# A nanobody against a nuclear transport factor 2 family protein

The starting design is a nanobody (VHH) that sits on a mostly helical patch of a nuclear transport factor 2 family protein from Rhizobium leguminosarum. All structures and binding outcomes here are computed predictions, not measurements.

Target sequence: MQSSAAAILERWSEAERRGSALDLLEVLADQFVGVGPVGFVLSRETWVARFADGWAYESLVLDDVTFRGAGDWRIGVGTVSQEGVFQGRRTEGRFRATFVLDIGHGKVVAIQFTPIAEPPKTVKT

Starting binder sequence: EVQLVESGGGLVQPGGSLRLSCTTSTSISSLLLVGWYRQAPGKQRELVASILRNGKTDYADSMKGRFTISRDNARNTVFLEMNNLTTEDTAVYYCNALKRERDGTVDSYWGQGTQVTVSS

Folding the sequences together gives this model.
């Protein structure tokens, strides 16, 4: 198994796209923590449970990912663009994402999403 | 608290089949996910198959086509049908379940395991 930072993120993003609880449980570290775009802190199990709660991706795209760090640890920063359905309602979002990666064990240790503001729309009142 | 009890393990010849059962102390519909893991001697525990509350199944690549996870909600039981077994399938098989608690956290529960031995 390759342990490069890019390979780990590809495994994570593919598991997300497929809604694969099995693949997420394999790529997320036991001590994983995720912080969603509104600030909720999610355990590994709660993160995986999103698919049982009705979330399904239509698309998930990572762009402009850069890595930094040394030894067995890397920090990835990039853009996540997603479209999905939650309980019949379509949603979409664009986020700056930070990933903490343990390349020694091939795991994602942490994820944080920050919403990227859209340009202002012209609104008639 | 959720209790999980595995059964159906045993000795089988190569090419044979077994069906494992995991009976839960609570309604299966209250569990977010039920999974089957296995651990062979000297090896790390690995996830074999999972089934979500909504019925979606998933399998490790090496098990696809040979193993089938299913459930019977009326009996609070999740099954793992294992076909075309080889000696490499020899392991202790564990049932695992995820449940959301009242405080919103998700807890993980494990059974004690059932031994599967594939030998001539």
């Amino acid at each position: 198994m390759q342990s490069s930072a890019a390979a780990i993120l590809e495994r994570w993003s593919e598991a997300e796209r497929r809604g694969s609880a099995l693949d997420l449980l394999e790529v997320l570290a036991d001590q994983f923590v995720g912080v969603g775009p509104v600030g909720f802190v999610l355990s590994r199990e709660t993160w995986v449970a999103r698919f049982a709660d009705g979330w399904a991706y239509e698309s998930l795209v990572l762009d402009d990912v850069t890595f930094r760090g040394a030894g067995d640890w890397r920090i990835g920063v990039g853009t996540v663009s997603q479209e999905g359905v939650f309980q019949g309602r379509r949603t979409e979002g664009r986020f700056r994402a930070t990933f903490v990666l343990d390349i020694g064990h091939g795991k994602v240790v942490a994820i944080q999403f920050t919403p990227i503001a859209e340009p202002p729309k012209t609104v008639k009142t | 608290e959720v209790q999980l009890v595995e059964s159906g393990g045993g000795l089988v010849q190569p090419g044979g089949s077994l069906r494992l059962s995991c009976t839960t102390s609570t309604s299966i519909s209250s569990l977010l996910l039920v999974g089957w893991y296995r651990q062979a001697p000297g090896k790390q525990r690995e996830l074999v198959a999972s089934i979500l509350r909504n019925g979606k199944t998933d399998y490790a690549d090496s098990m696809k086509g040979r193993f089938t996870i299913s459930r019977d909600n009326a009996r609070n039981t999740v099954f793992l049908e294992m076909n075309n077994l080889t000696t490499e399938d020899t392991a202790v098989y564990y049932c695992n379940a995820l449940k959301r608690e009242r405080d919103g956290t998700v807890d993980s529960y494990w059974g004690q395991g059932t031994q599967v031995t594939v030998s001539s």

Numbering runs sequentially along each chain, without an antibody scheme. From CDR1, binder L32 rests on target A49 and A52, while framework L47 covers target L22 and L25. In CDR2, binder L52 meets target F51, and binder K56 and D58 hydrogen-bond to the target's R18–S20 stretch. CDR3 lays L98 against target E45, and V106 against target E45 and T46. Binder R53 and R100 both form salt bridges with target D53.

Each trial mutates the parent sequence, meaning the best design so far, and mutations always refer to the binder.

## The polar contacts of CDR2 and the neighbouring loops

Trial 1 introduces L32I and K56L, and the binder bearing them is predicted to bind far less strongly. Leucine cannot replace the hydrogen bonds from binder K56 to the backbone of target R18 and G19, and isoleucine changes the shape facing target A49 and A52. The mutant has no reliable modelled position, so either could be responsible.

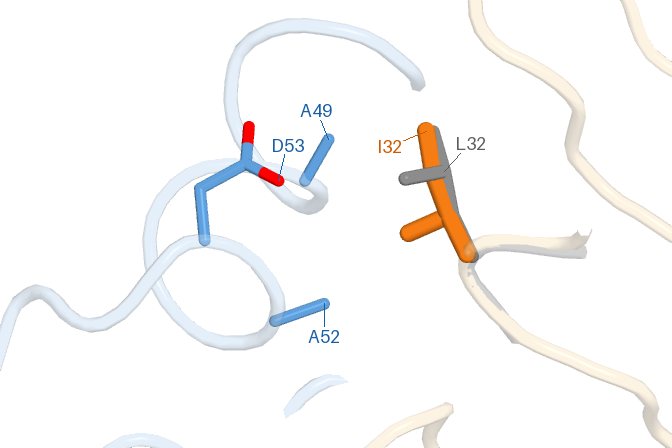
Binder mutation L32I is shown near target A49, A52 and D53, with the old side chain gray, the new one orange and target residues blue. The close-ups each come from a single predicted structure, whose polar contacts are dashed; the description keeps to bonds found in a majority of the models.

Following D58Y and L98F in trial 2, predicted binding is sharply reduced. Binder D58 had hydrogen-bonded to target S20 and leaned on target L22, while binder L98 lay against target E45. Either new ring might crowd its site, but the complex is too uncertain to tell.

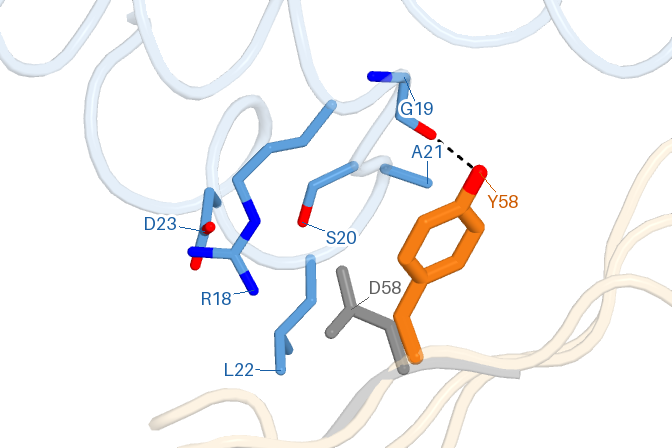
Binder D58Y is shown beside the target stretch from R18 to D23.

Trial 3 makes D58H alone, and the prediction flags a large affinity loss. Binder D58 lies close to the like charge of target D23, so removing the acid might seem helpful. Yet no convincing complex emerges with histidine, suggesting that aspartate's compact fit and bond to target S20 outweigh the repulsion.

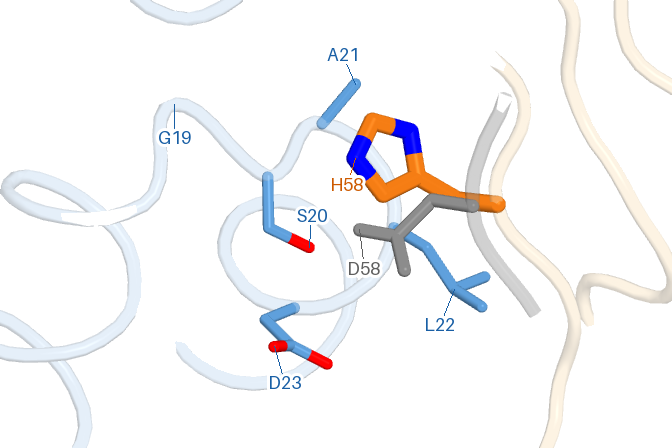
Binder D58H is shown with target S20, L22 and D23.

The trial 4 variant, I28L, shows a loss in computed affinity. Binder I28 has no lasting contact with the target, and the leucine variant cannot be placed with confidence. The contacts do not explain this, though a change in CDR1 shape is possible.

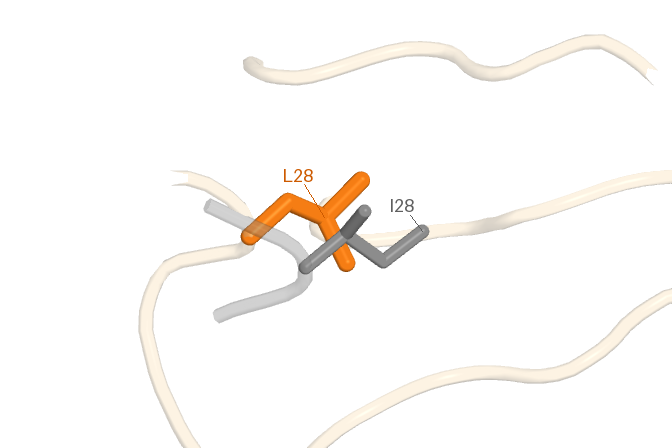
Binder I28L is shown with no target residue close enough to draw.

In trial 5, L32W and R53W yield a binder expected to grip far less firmly than the parent sequence. Tryptophan cannot keep the salt bridge from binder R53 to target D53, and it is much bulkier than the leucine facing target A49 and A52. No dependable binding mode remains to separate these effects. The starting design is still the parent sequence.

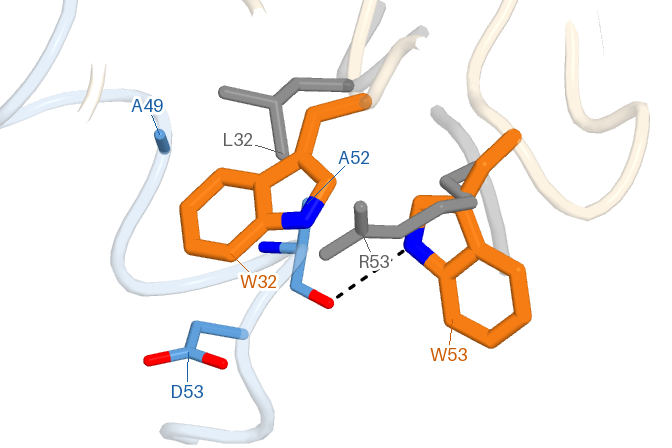
Binder L32W and R53W are shown with target A49, A52 and D53.

Relative to the parent sequence, N54Q in trial 6 is predicted to bind better. Binder N54 only grazes target F51, whereas glutamine hydrogen-bonds to that residue's backbone. The extra methylene probably brings the same amide chemistry within reach. N54Q is carried forward.

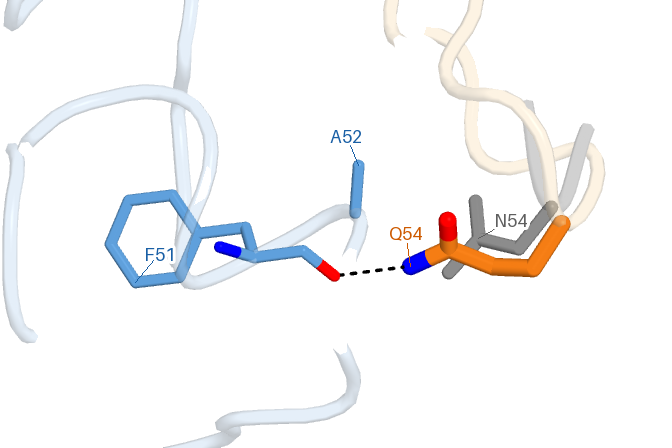
Binder N54Q is shown beside target F51 and A52.

## CDR3 and CDR1 along the target helices

Bearing L98F and T105S, the trial 7 binder is predicted to bind far more strongly. Where binder L98 met only target E45, phenylalanine also reaches target L25 and V48. Binder S105 brushes target T46, where threonine had no stable contact, and binder L33 gains packing against target A21.

A ring filling a hydrophobic space between helices is the likelier explanation, although the mutations are not tested separately. The result also points to D58Y as the trouble in trial 2. Both L98F and T105S join the parent sequence.

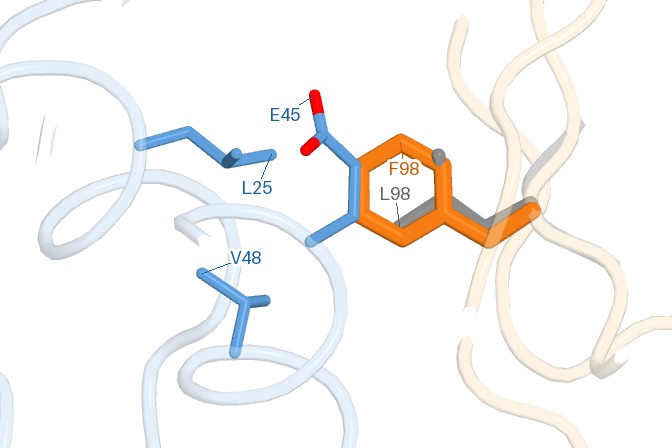
Binder L98F is shown among target L25, E45 and V48.

After L32Y and S108G in trial 8, modelled binding falls steeply. In the parent sequence, binder L32 rests on target A52 and binder S108 just reaches target E45, but the mutant's placement is unresolved. Tyrosine may be too large for this helix face, or glycine may loosen CDR3.

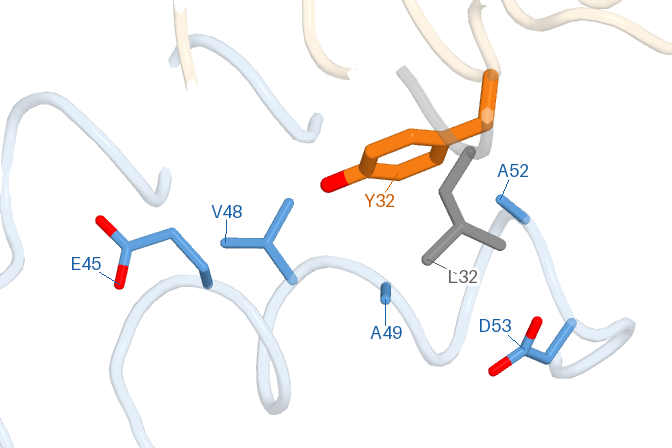
Binder L32Y is shown with target E45, V48, A49, A52 and D53.

Trial 9 pairs V106A with S108D and is flagged for a large predicted loss of affinity. Binder V106 had covered target E45 and T46, with its backbone hydrogen-bonded to the latter. Alanine offers less packing surface, and aspartate brings a negative charge near target E45. Both are plausible costs, but there is no trustworthy complex to inspect.

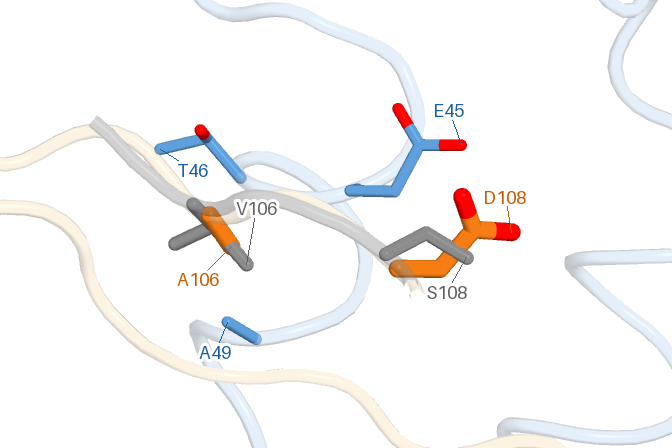
Binder V106A and S108D are shown with target E45, T46 and A49.

The trial 10 variant, L33M with Y59F, comes out lower in predicted affinity. Methionine trades the leucine's contact with target A21 for one with target L25, while binder position 59 skims target L22 with either ring. The flexible methionine may fit less well, though the missing tyrosine hydroxyl could also matter.

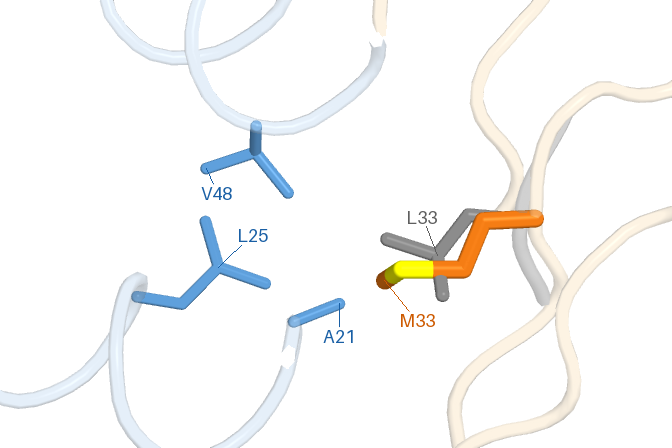
Binder L33M is shown with target A21, L25 and V48.

## CDR2 and its neighbours, from target R18 to D53

In trial 11, L52K and R53H give a binder modelled to hold the target far less firmly. Lysine puts a charge where binder L52 lay against the ring of target F51. Histidine, shorter and mostly neutral, seems a poor substitute for binder R53, which bonded to the backbone of target A52 and paired with target D53. The mutant settles into no clear orientation.

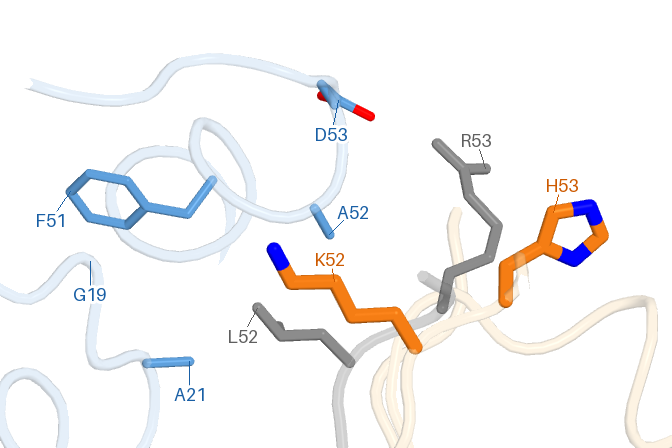
Binder L52K and R53H are shown with target F51, A52 and D53.

Compared with the parent sequence, S50N with S105R in trial 12 is expected to bind about the same. Asparagine turns a glancing contact with target L22 into real packing, but arginine finds no steady partner in place of target T46, and binder L33 loses target A21. Small gains and losses may cancel, and neither mutation is kept.

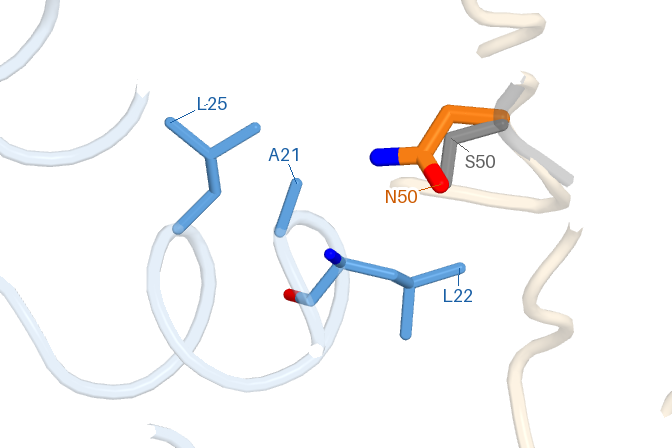
Binder S50N is shown with target A21, L22 and L25.

Carrying K56S alone, the trial 13 binder is predicted to bind far less strongly. Binder K56 had donated a hydrogen bond to the backbone of target R18, and with serine the complex is no longer well defined. Serine is probably too short, and like the leucine in trial 1 it lacks the charged tip.

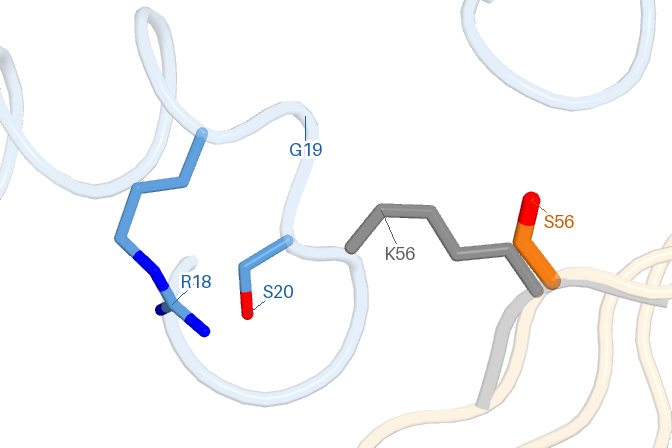
Binder K56S is shown with target R18, G19 and S20.

Following Q54R and R100K in trial 14, computed binding is greatly reduced. Binder Q54 had bonded to the backbone of target F51 and rested on target A52, while binder R100 paired with target D53. Arginine may not fit the glutamine's site, or lysine may lack the reach of the arginine it replaces. Without a credible structure, the cause stays open.

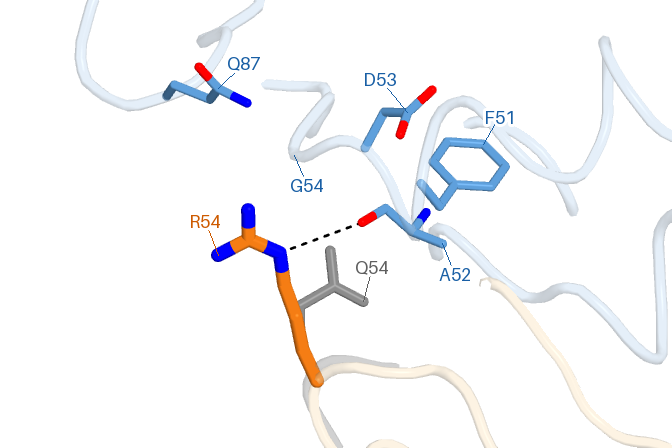
Binder Q54R is shown with target F51, A52, D53, G54 and Q87.

The trial 15 variant, L33I with Y59R, shows a large drop in predicted affinity. Isoleucine keeps the contact with target A21 and adds target V48, while arginine, like the tyrosine before it, only grazes target L22. These contacts do not account for the loss, a reminder that added packing need not improve a design.

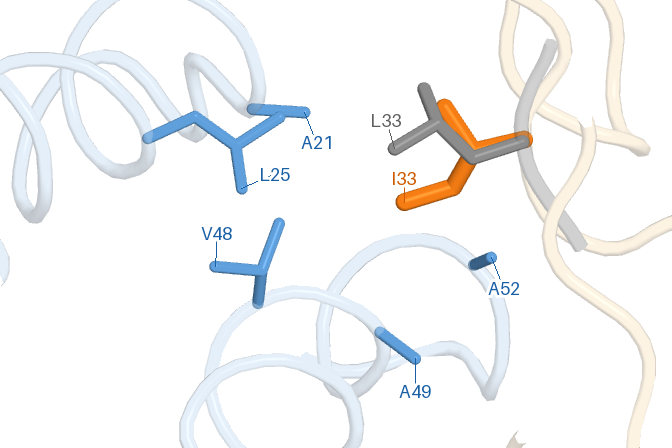
Binder L33I is shown with target A21, L25 and V48.

In trial 16, L32Q and S50T yield a binder predicted to grip more firmly than the parent sequence. Glutamine lies across target A49 and A52, where the leucine had retained only the latter. Threonine, a methyl group larger than serine, turns a light touch on target L22 into packing. Binder V106 also gains target A49, although binder L33 loses target A21 and binder D58 loses target L22. Either mutation could drive the gain, and both are kept.

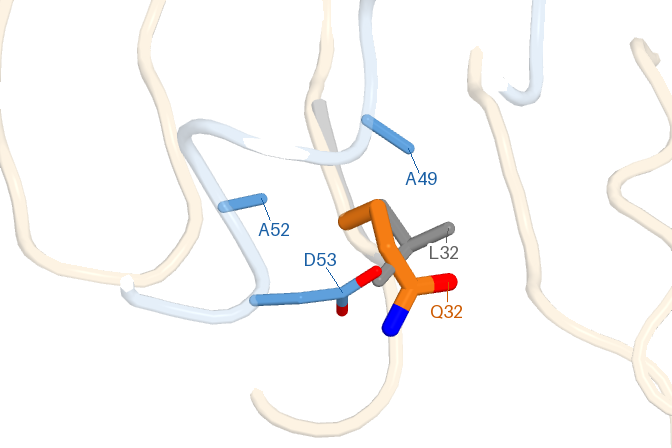
Binder L32Q is shown with target A49, A52 and D53.

## The interface as a whole

The best design carries L32Q, S50T, N54Q, L98F and T105S, and is predicted to bind far better than the start, with a confidently modelled interface.

Final binder sequence: EVQLVESGGGLVQPGGSLRLSCTTSTSISSLQLVGWYRQAPGKQRELVATILRQGKTDYADSMKGRFTISRDNARNTVFLEMNNLTTEDTAVYYCNAFKRERDGSVDSYWGQGTQVTVSS

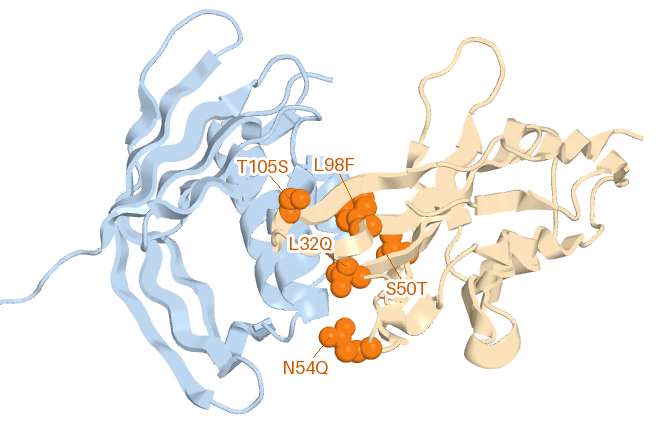
The final complex is shown with the target pale blue, the binder pale orange and side chains that differ from the start as orange spheres.

The predictions favor a binder that covers the target's exposed nonpolar surface. That means phenylalanine at 98 against target L25, E45 and V48, leucine at 47 and threonine at 50 on target L22, leucine at 52 on target F51, and valine at 106 along target E45, T46 and A49. At binder position 32, flexible glutamine suits the alanines of the target helix.

Around this packing, they favor arginines at binder 53 and 100 for target D53, and aspartate at binder 58 beside target S20. Single mutations also support binder Q54 and K56, although their hydrogen bonds to the target backbone are not among the final model's main contacts.

The clearest things to avoid are a ring at binder 58, a shorter uncharged residue at 56, and leucine at 28. On the weaker evidence of paired mutations, the predictions also disfavor aromatics at binder 32, a charge at 52, replacing either salt-bridging arginine, trimming 106, and the substitutions tried at 33, 59 and 108.